The target is UPF0473 protein LAF_0524 from Limosilactobacillus fermentum.

Target sequence: MSEQTPRDDGEIFTLVDEAGNEELYKEAMRFQSPETGKWYICLYPLDEENDEEVGIQAFAFEEPTSEEDELELLPIENDAEWEMVQEVLNTFIDDDGNFNA

Starting nanobody (VHH), numbered sequentially along the chain: QWQLVESGGGLVQAGGSLRLSCTASGFTFSISRMGWYRQTAGNEREWVAWIRRGGRTNYADSVKGRFTISRDNAKNTVYLQMNSLKPEDTAVYYCAARNLVGRPGEDFDYWGQGTPVTVSS

A model of the two together, with the target as the first chain:
Amino acid sequence: MSEQTPRDDGEIFTLVDEAGNEELYKEAMRFQSPETGKWYICLYPLDEENDEEVGIQAFAFEEPTSEEDELELLPIENDAEWEMVQEVLNTFIDDDGNFNA
Amino acid sequence: QWQLVESGGGLVQAGGSLRLSCTASGFTFSISRMGWYRQTAGNEREWVAWIRRGGRTNYADSVKGRFTISRDNAKNTVYLQMNSLKPEDTAVYYCAARNLVGRPGEDFDYWGQGTPVTVSS
């Protein structure tokens, strides 16, 4: 049974790097691939929101088992899956390299 | 796997011109900008110019008016037309690209191996 996705939230996420530092990220978009049936979310560093060099990090995720659980972000390790995700994201990047979800 | 391949370097006399090329291959369509850096022996790599996917350009003050960056989007190729060359432009010129999107653990920045340019007096 599928669960409701939290994709509407446009939320701010706290990610922890390998050194234990907390960094704030903002959701740029999320989508479900009709090809894989999986969900994907794209985050960018909040402190770089106005930077021409902002990088978007993409993850897969599984719907939480309850509405109180946090999204569990998963790496996209399959290269063909990664190519598909990049093609979807590229449709949202304008000629100046800005993300327009 | 990413690859940036530079070409067009060589020896030229002061006042002369060269055109460098850089082609990106094996990479995604999400490249946000391409550009050029240069490095002389014993020094840090110096930014020269970049061009965004829509054609907007920026230049270092030291090359404004003499160098022109351009791109051919169909070939994922960027060019650096270098005019009015001076001996101080002598360097190894590196192509660089920045992806807008990546996976955790991947670099957003990509570099070529460099093409040497020598401007003789």
């Amino acid at each position: 049974m599928s669960e409701q996705t939290p994709r509407d939230d446009g939320e701010i996420f706290t990610l922890v790097d390998e050194a234990g530092n907390e960094e704030l990220y903002k959701e740029a978009m999320r989508f479900q691939s009709p090809e894989t049936g999986k969900w994907y979310i794209c985050l960018y560093p909040l402190d770089e929101e106005n930077d021409e060099e902002v990088g978007i990090q993409a993850f897969a995720f599984e719907e939480p088992t309850s509405e109180e659980d946090e999204l569990e972000l998963l790496p996209i390790e399959n290269d063909a899956e990664w190519e598909m995700v990049q093609e979807v994201l590229n449709t949202f990047i304008d000629d100046d390299g800005n993300f327009n979800a | 796997q990413w690859q940036l391949v530079e070409s067009g370097g060589g020896l030229v006399q002061a006042g002369g011109s060269l055109r460098l090329s850089c082609t990106a291959s094996g990479f995604t369509f999400s490249i946000s900008r391409m550009g050029w850096y240069r490095q002389t022996a014993g020094n840090e790599r110096e930014w020269v110019a970049w061009i965004r996917r829509g054609g907007r350009t920026n230049y270092a003050d030291s090359v404004k008016g003499r160098f022109t960056i351009s791109r051919d989007n169909a070939k994922n190729t960027v060019y650096l037309q270098m005019n009015s060359l001076k001996p101080e432009d002598t360097a190894v010129y590196y192509c660089a690209a920045r992806n807008l999107v990546g996976r955790p653990g991947e670099d957003f920045d990509y570099w070529g191996q460099g093409t040497p340019v020598t401007v003789s007096s």

All structures and binding effects described here were predicted by computation; none was measured.

## Design 1: R53S, G102V, F108K

R53S in CDR2, with G102V and F108K in CDR3, ranked worse than the starting nanobody. R53 had hydrogen-bonded to target N90, G102 had paired its backbone with target I56 and A58, and F108 had lain across target G55, I56 and Q57. The mutant could not be placed reliably, so which of these contacts suffered was unclear.

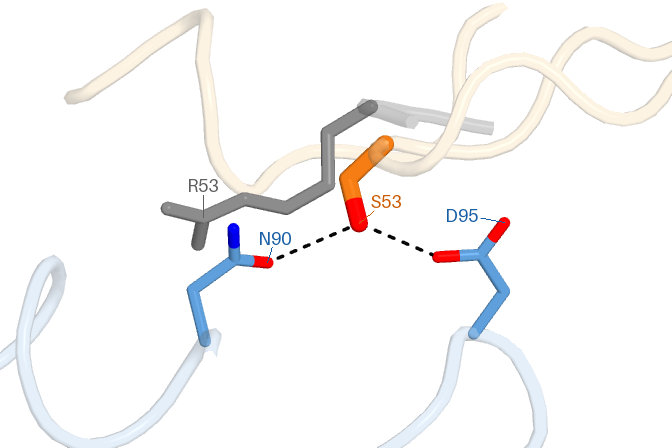
R53S near target N90 and D95, with the old binder laid onto the new pose (old side chain gray, new orange, target residues blue). In every panel, a dashed line is a polar contact in that particular model; the discussion ignores those that don't recur across predictions.

## Design 2: N58D, G102P, D107E

Combining N58D in CDR2 with G102P and D107E in CDR3 was predicted to destabilize the complex severely. Of the three original residues, only G102 had held the target steadily. Proline has no amide hydrogen and probably disrupted that backbone pairing, although the new pose was too uncertain to show it.

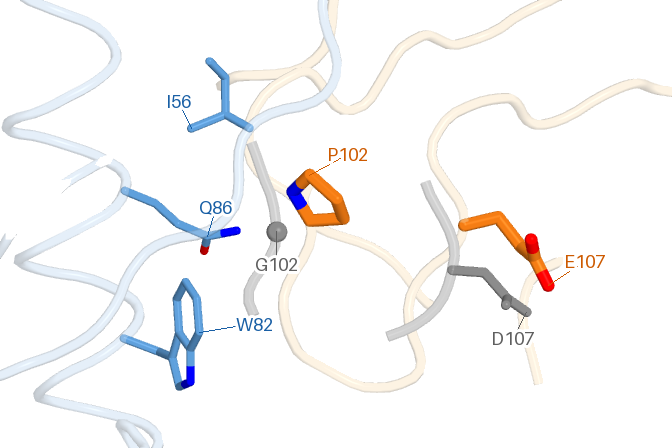
G102P and D107E, with target I56, W82 and Q86.

## Design 3: P104Y, E106H

The CDR3 pair P104Y and E106H came out behind in the prediction. P104 had rested against target F59, while E106 had only grazed target W82. Removing the proline may have loosened the loop, but no dependable pose emerged to support that idea.

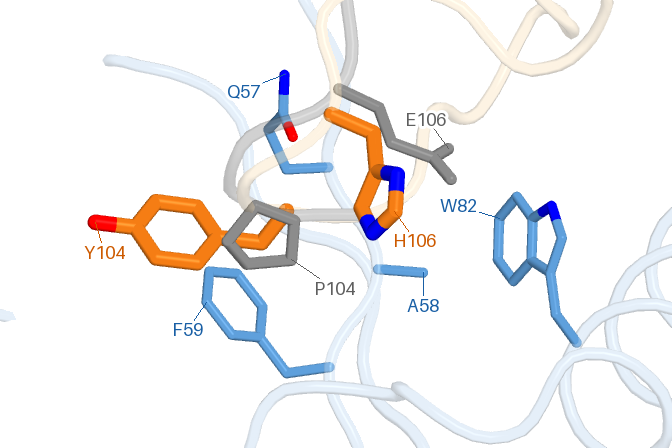
P104Y and E106H beside target Q57, A58, F59 and W82.

## Design 4: R98H, G102T

With R98H and G102T in CDR3, the nanobody was predicted to bind more tightly, and this became the parent sequence. R98 had hydrogen-bonded to the backbone of target E53, a residue H98 only brushed. T102 preserved the pairing with target I56 and A58. Elsewhere, binder R53 gained hydrogen bonds to the backbone of target I93 and D94, a possible source of the improvement, and binder I31 replaced F29 against target N90.

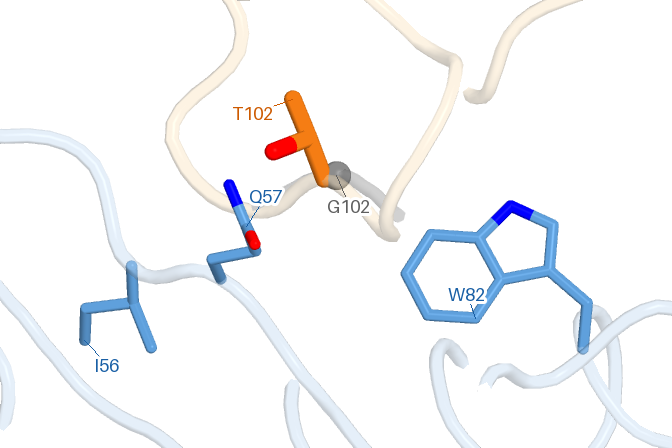
G102T with target I56, Q57 and W82.

## Design 5: R33Y, R103F

R33Y in CDR1 together with R103F in CDR3 ranked far worse than the parent sequence. R33 had formed a salt bridge with target E53, and R103 another with target D79. Neutral aromatics cannot supply that charge complementarity to an acidic surface, but the pose was unreliable and neither mutation could be singled out.

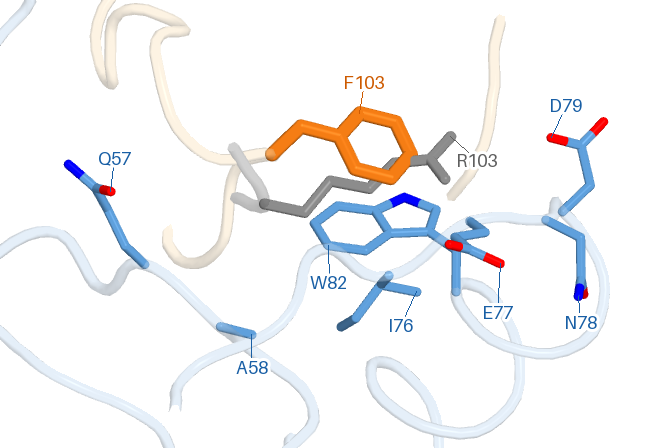
R103F near target I76, D79 and W82.

## Design 6: R53H, F108T

Weaker binding was predicted for R53H with F108T. H53 still hydrogen-bonded to target N90 but lost arginine's bonds to the backbone of target I93 and D94, plausibly for lack of reach. Neighboring G54 lost its backbone bond to target D95. The small T108 also gave up phenylalanine's packing against target G55 and I56.

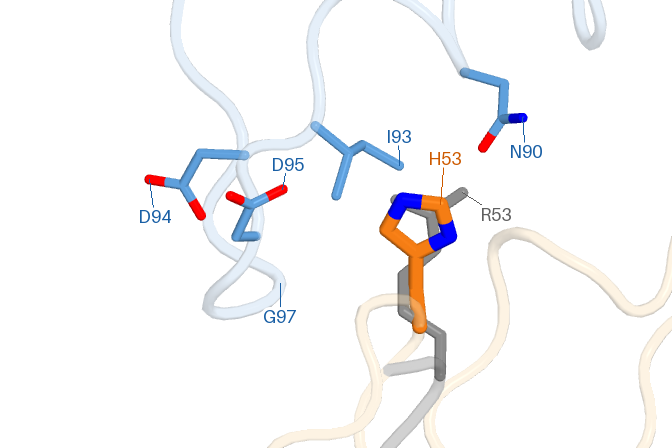
R53H with target N90, I93, D94 and D95.

## Design 7: T102G

The reversion T102G ranked worse, so threonine stayed. Both residues paired with the backbone of target I56 and A58, leaving no local explanation. Threonine's advantage here may have been indirect, since without it binder R53 lost its bond to target D94 and binder L100 its contact with target G97.

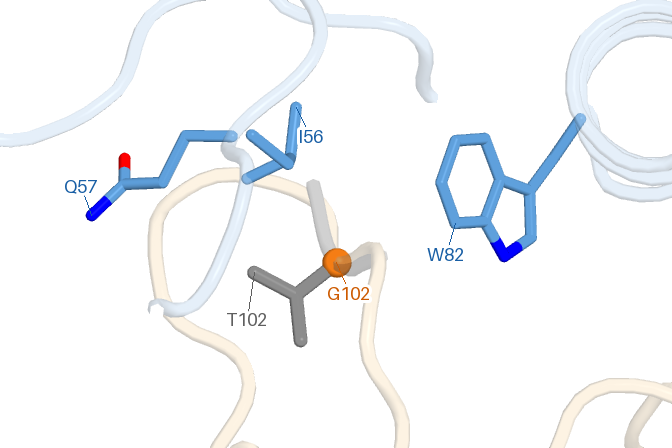
T102G beside target I56, Q57 and W82.

## Design 8: I31L, N99L, D107P

I31L in CDR1, with N99L and D107P in CDR3, was predicted to stabilize the complex greatly, and all three entered the parent sequence. I31 had touched target N90, whereas L31 spanned both Q86 and N90, a turn apart on the target helix. N99 had skimmed target G55, but neither L99 nor P107 made a lasting target contact. Better helix packing or a stiffer CDR3 could have contributed; their shares were not separated.

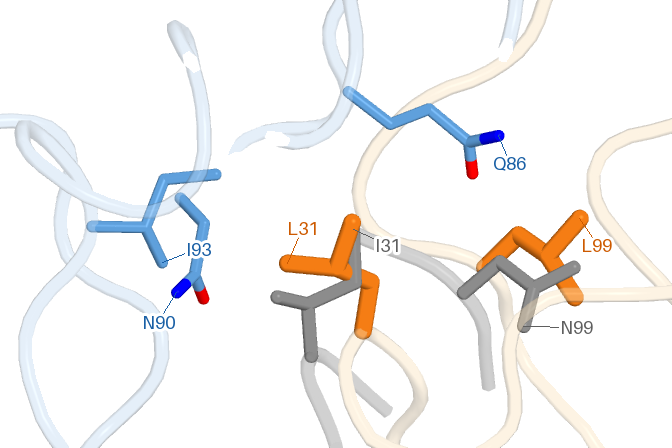
I31L and N99L, with target Q86, N90 and I93.

## Design 9: V101L

V101L in CDR3 came out far behind in the prediction. Valine had nestled against target W82 and L89, and leucine additionally reached target I56, Q57 and Q86. However, binder L31 lost its packing against target N90, as did binder R53 against target I93. The larger side chain may have gained its contacts by displacing others.

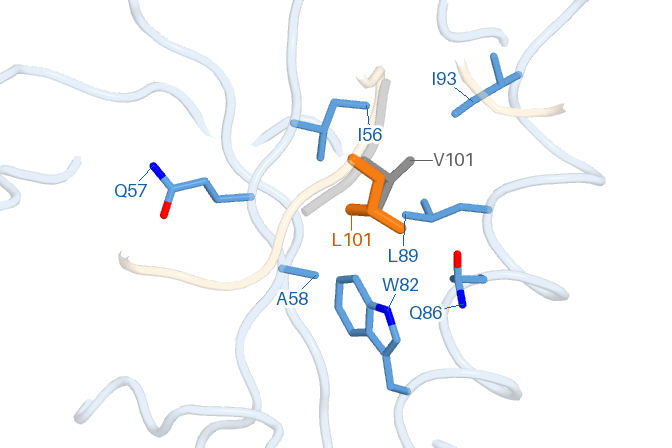
V101L among target I56, Q57, W82, Q86 and L89.

## Design 10: L100W, P104M

The CDR3 mutations L100W and P104M were predicted to weaken binding sharply. M104 kept proline's contacts with target F59 and P75. W100 retained the backbone bond to target I56 but shifted its packing from target E53 and G97 toward L89, N90 and F99. Binder T28 and L31 both lost their hold on target Q86, suggesting that the bulky indole disturbed the seating of CDR1.

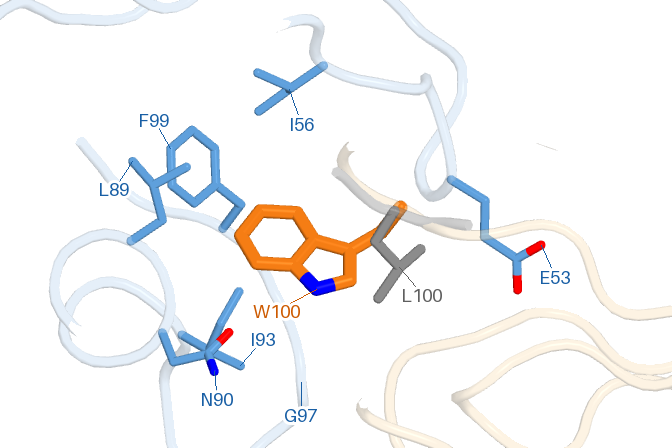
L100W with target I56, L89, N90, I93 and F99.

## Design 11: R53K, T102S, R103Y

The design carrying R53K, T102S and R103Y ranked far worse. Each position surrendered a polar interaction: K53 the bond to the backbone of target D94, S102 the backbone bond to target A58, and Y103 the salt bridge with target D79. Most of their other contacts survived, so several modest losses may have added up.

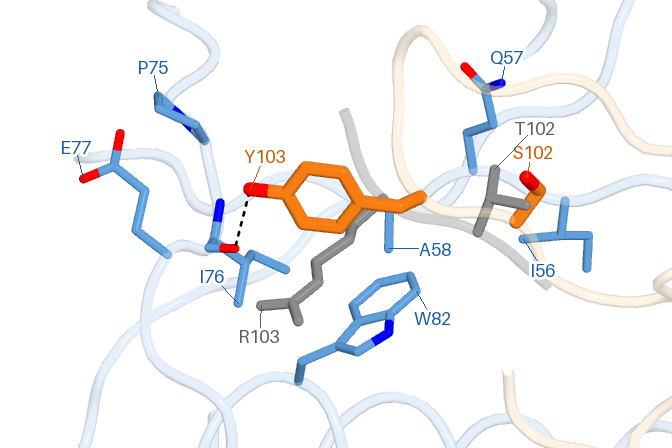
R103Y and T102S near target I56, A58, I76 and W82.

## Design 12: T102G

Tried on the newer parent sequence, T102G came out slightly ahead in the prediction and was kept. The pairing with target I56 and A58 was unchanged, while binder H98 gained a hydrogen bond to the backbone of target E53. The contrast with design 7 suggested that the preference between glycine and threonine depended on the mutations acquired in between.

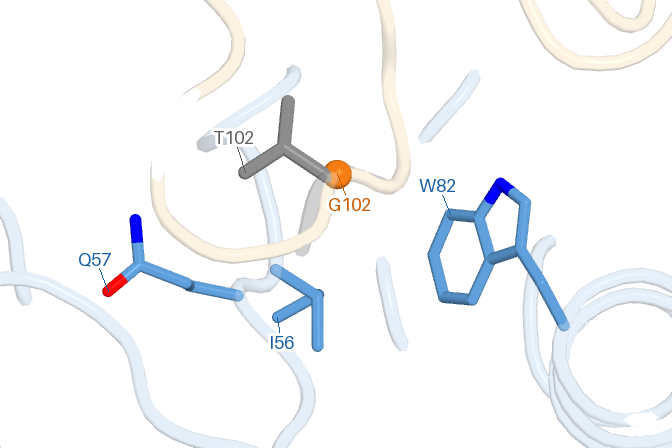
T102G alongside target I56, Q57 and W82.

## Design 13: V101E, F108N

A large destabilization was predicted for V101E with F108N. V101 had sat against target W82 and L89, and F108 over target G55 to Q57. No trustworthy pose was obtained, but putting a carboxylate into a hydrophobic site while removing an aromatic contact would be expected to be costly.

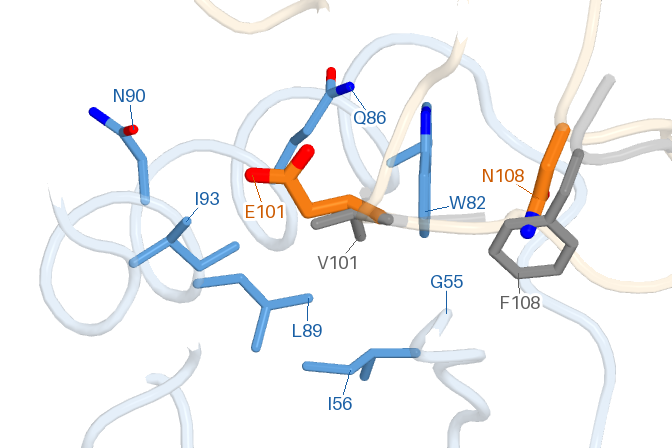
V101E and F108N, with target G55, I56, W82 and L89.

## Design 14: R103F

R103F alone ranked about level with the parent sequence and was not adopted. Arginine had engaged target D79, W82 and the backbone of I76, whereas phenylalanine merely grazed target Q57. New hydrogen bonds from the backbone of binder G105 and E106 to target Q57 may have compensated. This cast suspicion on R33Y in design 5, although the background there differed.

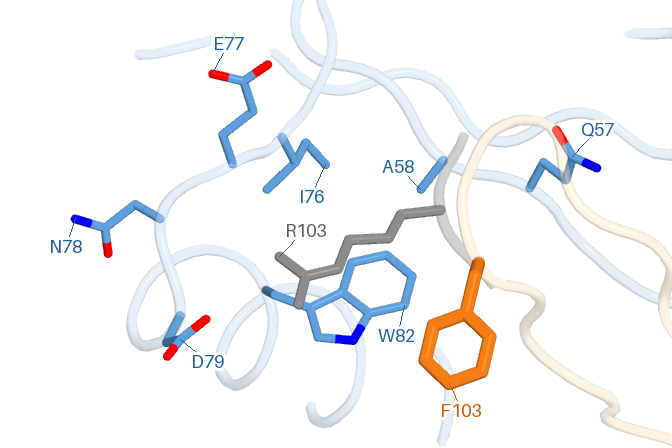
R103F with target Q57, I76, D79 and W82.

## Design 15: R56S, N58D, G102P

R56S and N58D in CDR2, combined with G102P, fell far behind in the prediction. S56 replaced a salt bridge to target D96 with a hydrogen bond, and D58, like N58, had no consistent partner. P102 touched target G55 but lost the backbone pairing with target I56 and A58. That fitted proline's chemistry, though here, as in design 2, N58D accompanied it.

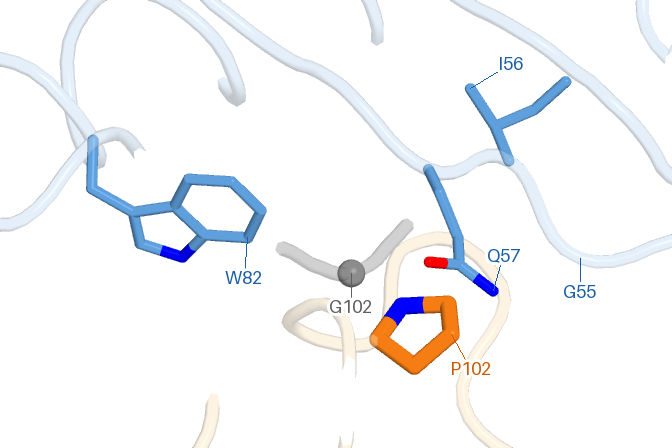
G102P beside target G55, I56, Q57 and W82.

## Design 16: T28L

With T28L in CDR1, the nanobody was predicted to bind much more weakly. Threonine had hydrogen-bonded to target Q86, while leucine, lacking a hydroxyl, found no stable contact. Binder F27 now leaned on the target helix, and binder R56 lost its salt bridge with target D96, so T28 may have helped orient the whole nanobody.

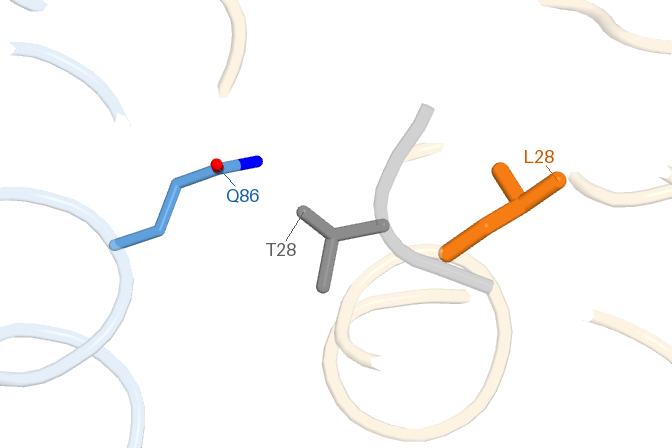
T28L and target Q86.

## Design 17: R103W

R103W ranked worse. Tryptophan lay against target I76 and W82 without arginine's hydrogen bond or salt bridge, and binder G102 lost its bond to target A58. Phenylalanine had shed the same bonds with no net penalty, so the difference may have been that tryptophan brought no compensating bonds to target Q57.

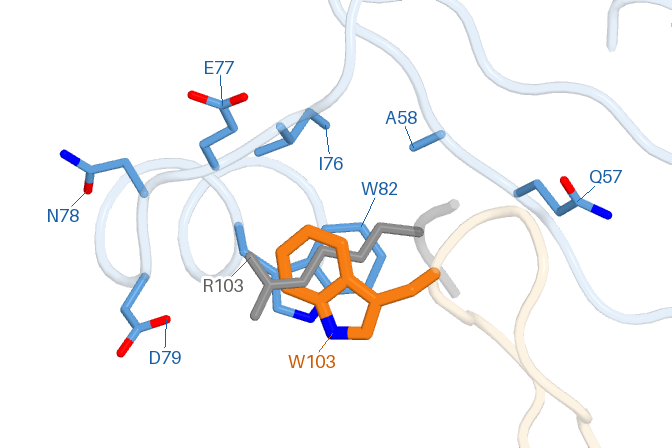
R103W near target A58, I76, D79 and W82.

## Design 18: H98R

The reversion H98R was predicted to destabilize the complex strongly. Both residues hydrogen-bonded to the backbone of target E53, so that contact did not explain the preference for histidine. The longer, charged arginine may have shifted the interface, as binder T28 lost its hydrogen bond to target Q86 and binder R52 its packing against target E53 and D96.

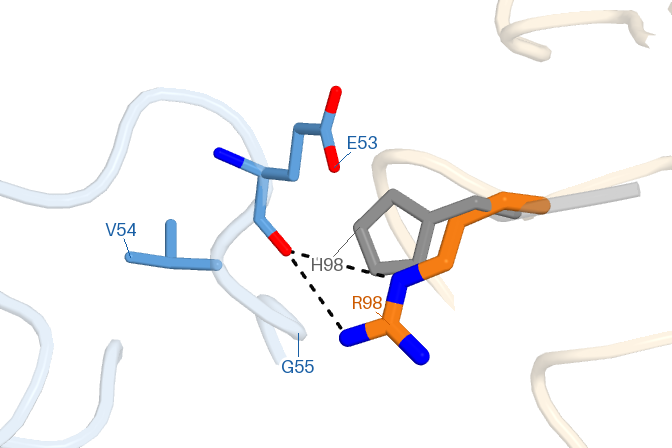
H98R with target E53, V54 and G55.

## Design 19: H98R, F108K

H98R paired with F108K came out behind the parent sequence in the prediction. R98 no longer held target E53, and K108 kept only target Q57 among phenylalanine's partners. These losses fitted the decline but did not explain why it was milder than with H98R alone.

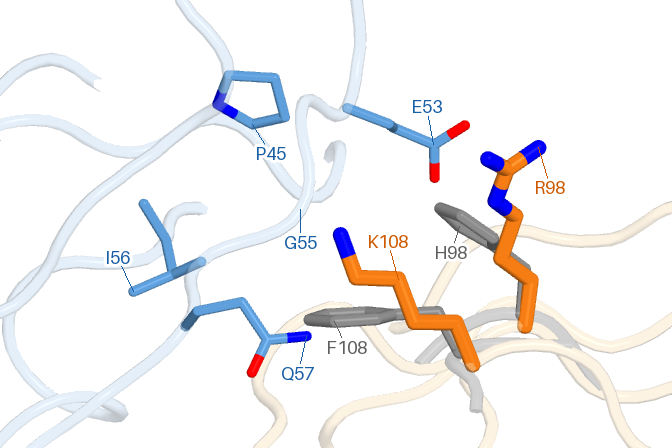
F108K and H98R near target E53, G55, I56 and Q57.

## The final sequence

Design 12 was the best overall, ranking far better than the start with a confidently predicted interface. It carried I31L, R98H, N99L and D107P, with position 102 back at glycine.

Final nanobody: QWQLVESGGGLVQAGGSLRLSCTASGFTFSLSRMGWYRQTAGNEREWVAWIRRGGRTNYADSVKGRFTISRDNAKNTVYLQMNSLKPEDTAVYYCAAHLLVGRPGEPFDYWGQGTPVTVSS

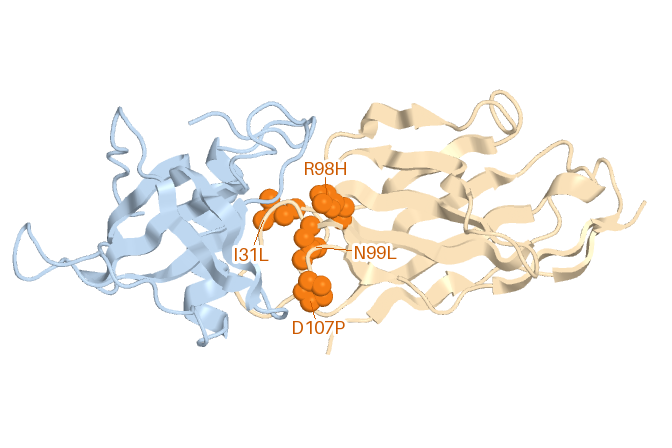
The final complex, with the target pale blue, the binder pale orange and side chains that differ from the start as orange spheres.

## What the predictions favored

The predictions favored a CDR3 whose backbone paired with the target strand at I56 and A58 through binder positions 100 and 102. Glycine or threonine suited 102, depending on background. Around it, the preferred binder had medium-sized aliphatics at L100 and V101, the latter against target W82 and L89, with P104 against target F59 and aromatic F108 over the strand. Histidine was strongly preferred to arginine at 98, while 103 accepted arginine or phenylalanine. L31, L99 and P107 were favored as a group.

Along the target helix, the predictions favored a small hydrogen-bonding residue at binder position 28, facing target Q86, and a long arginine at 53, reaching target N90 and the following loop. Binder R33, R52 and R56 complemented target E52, E53 and D96, though none was tested alone.

The single mutations to avoid, by these predictions, were leucine at 28 or 101, arginine at 98 and tryptophan at 103. Combinations containing proline at 102, tryptophan at 100, glutamate at 101 or a polar residue at 108 also ranked poorly. Larger side chains that gained local contacts at the expense of those elsewhere were not favored.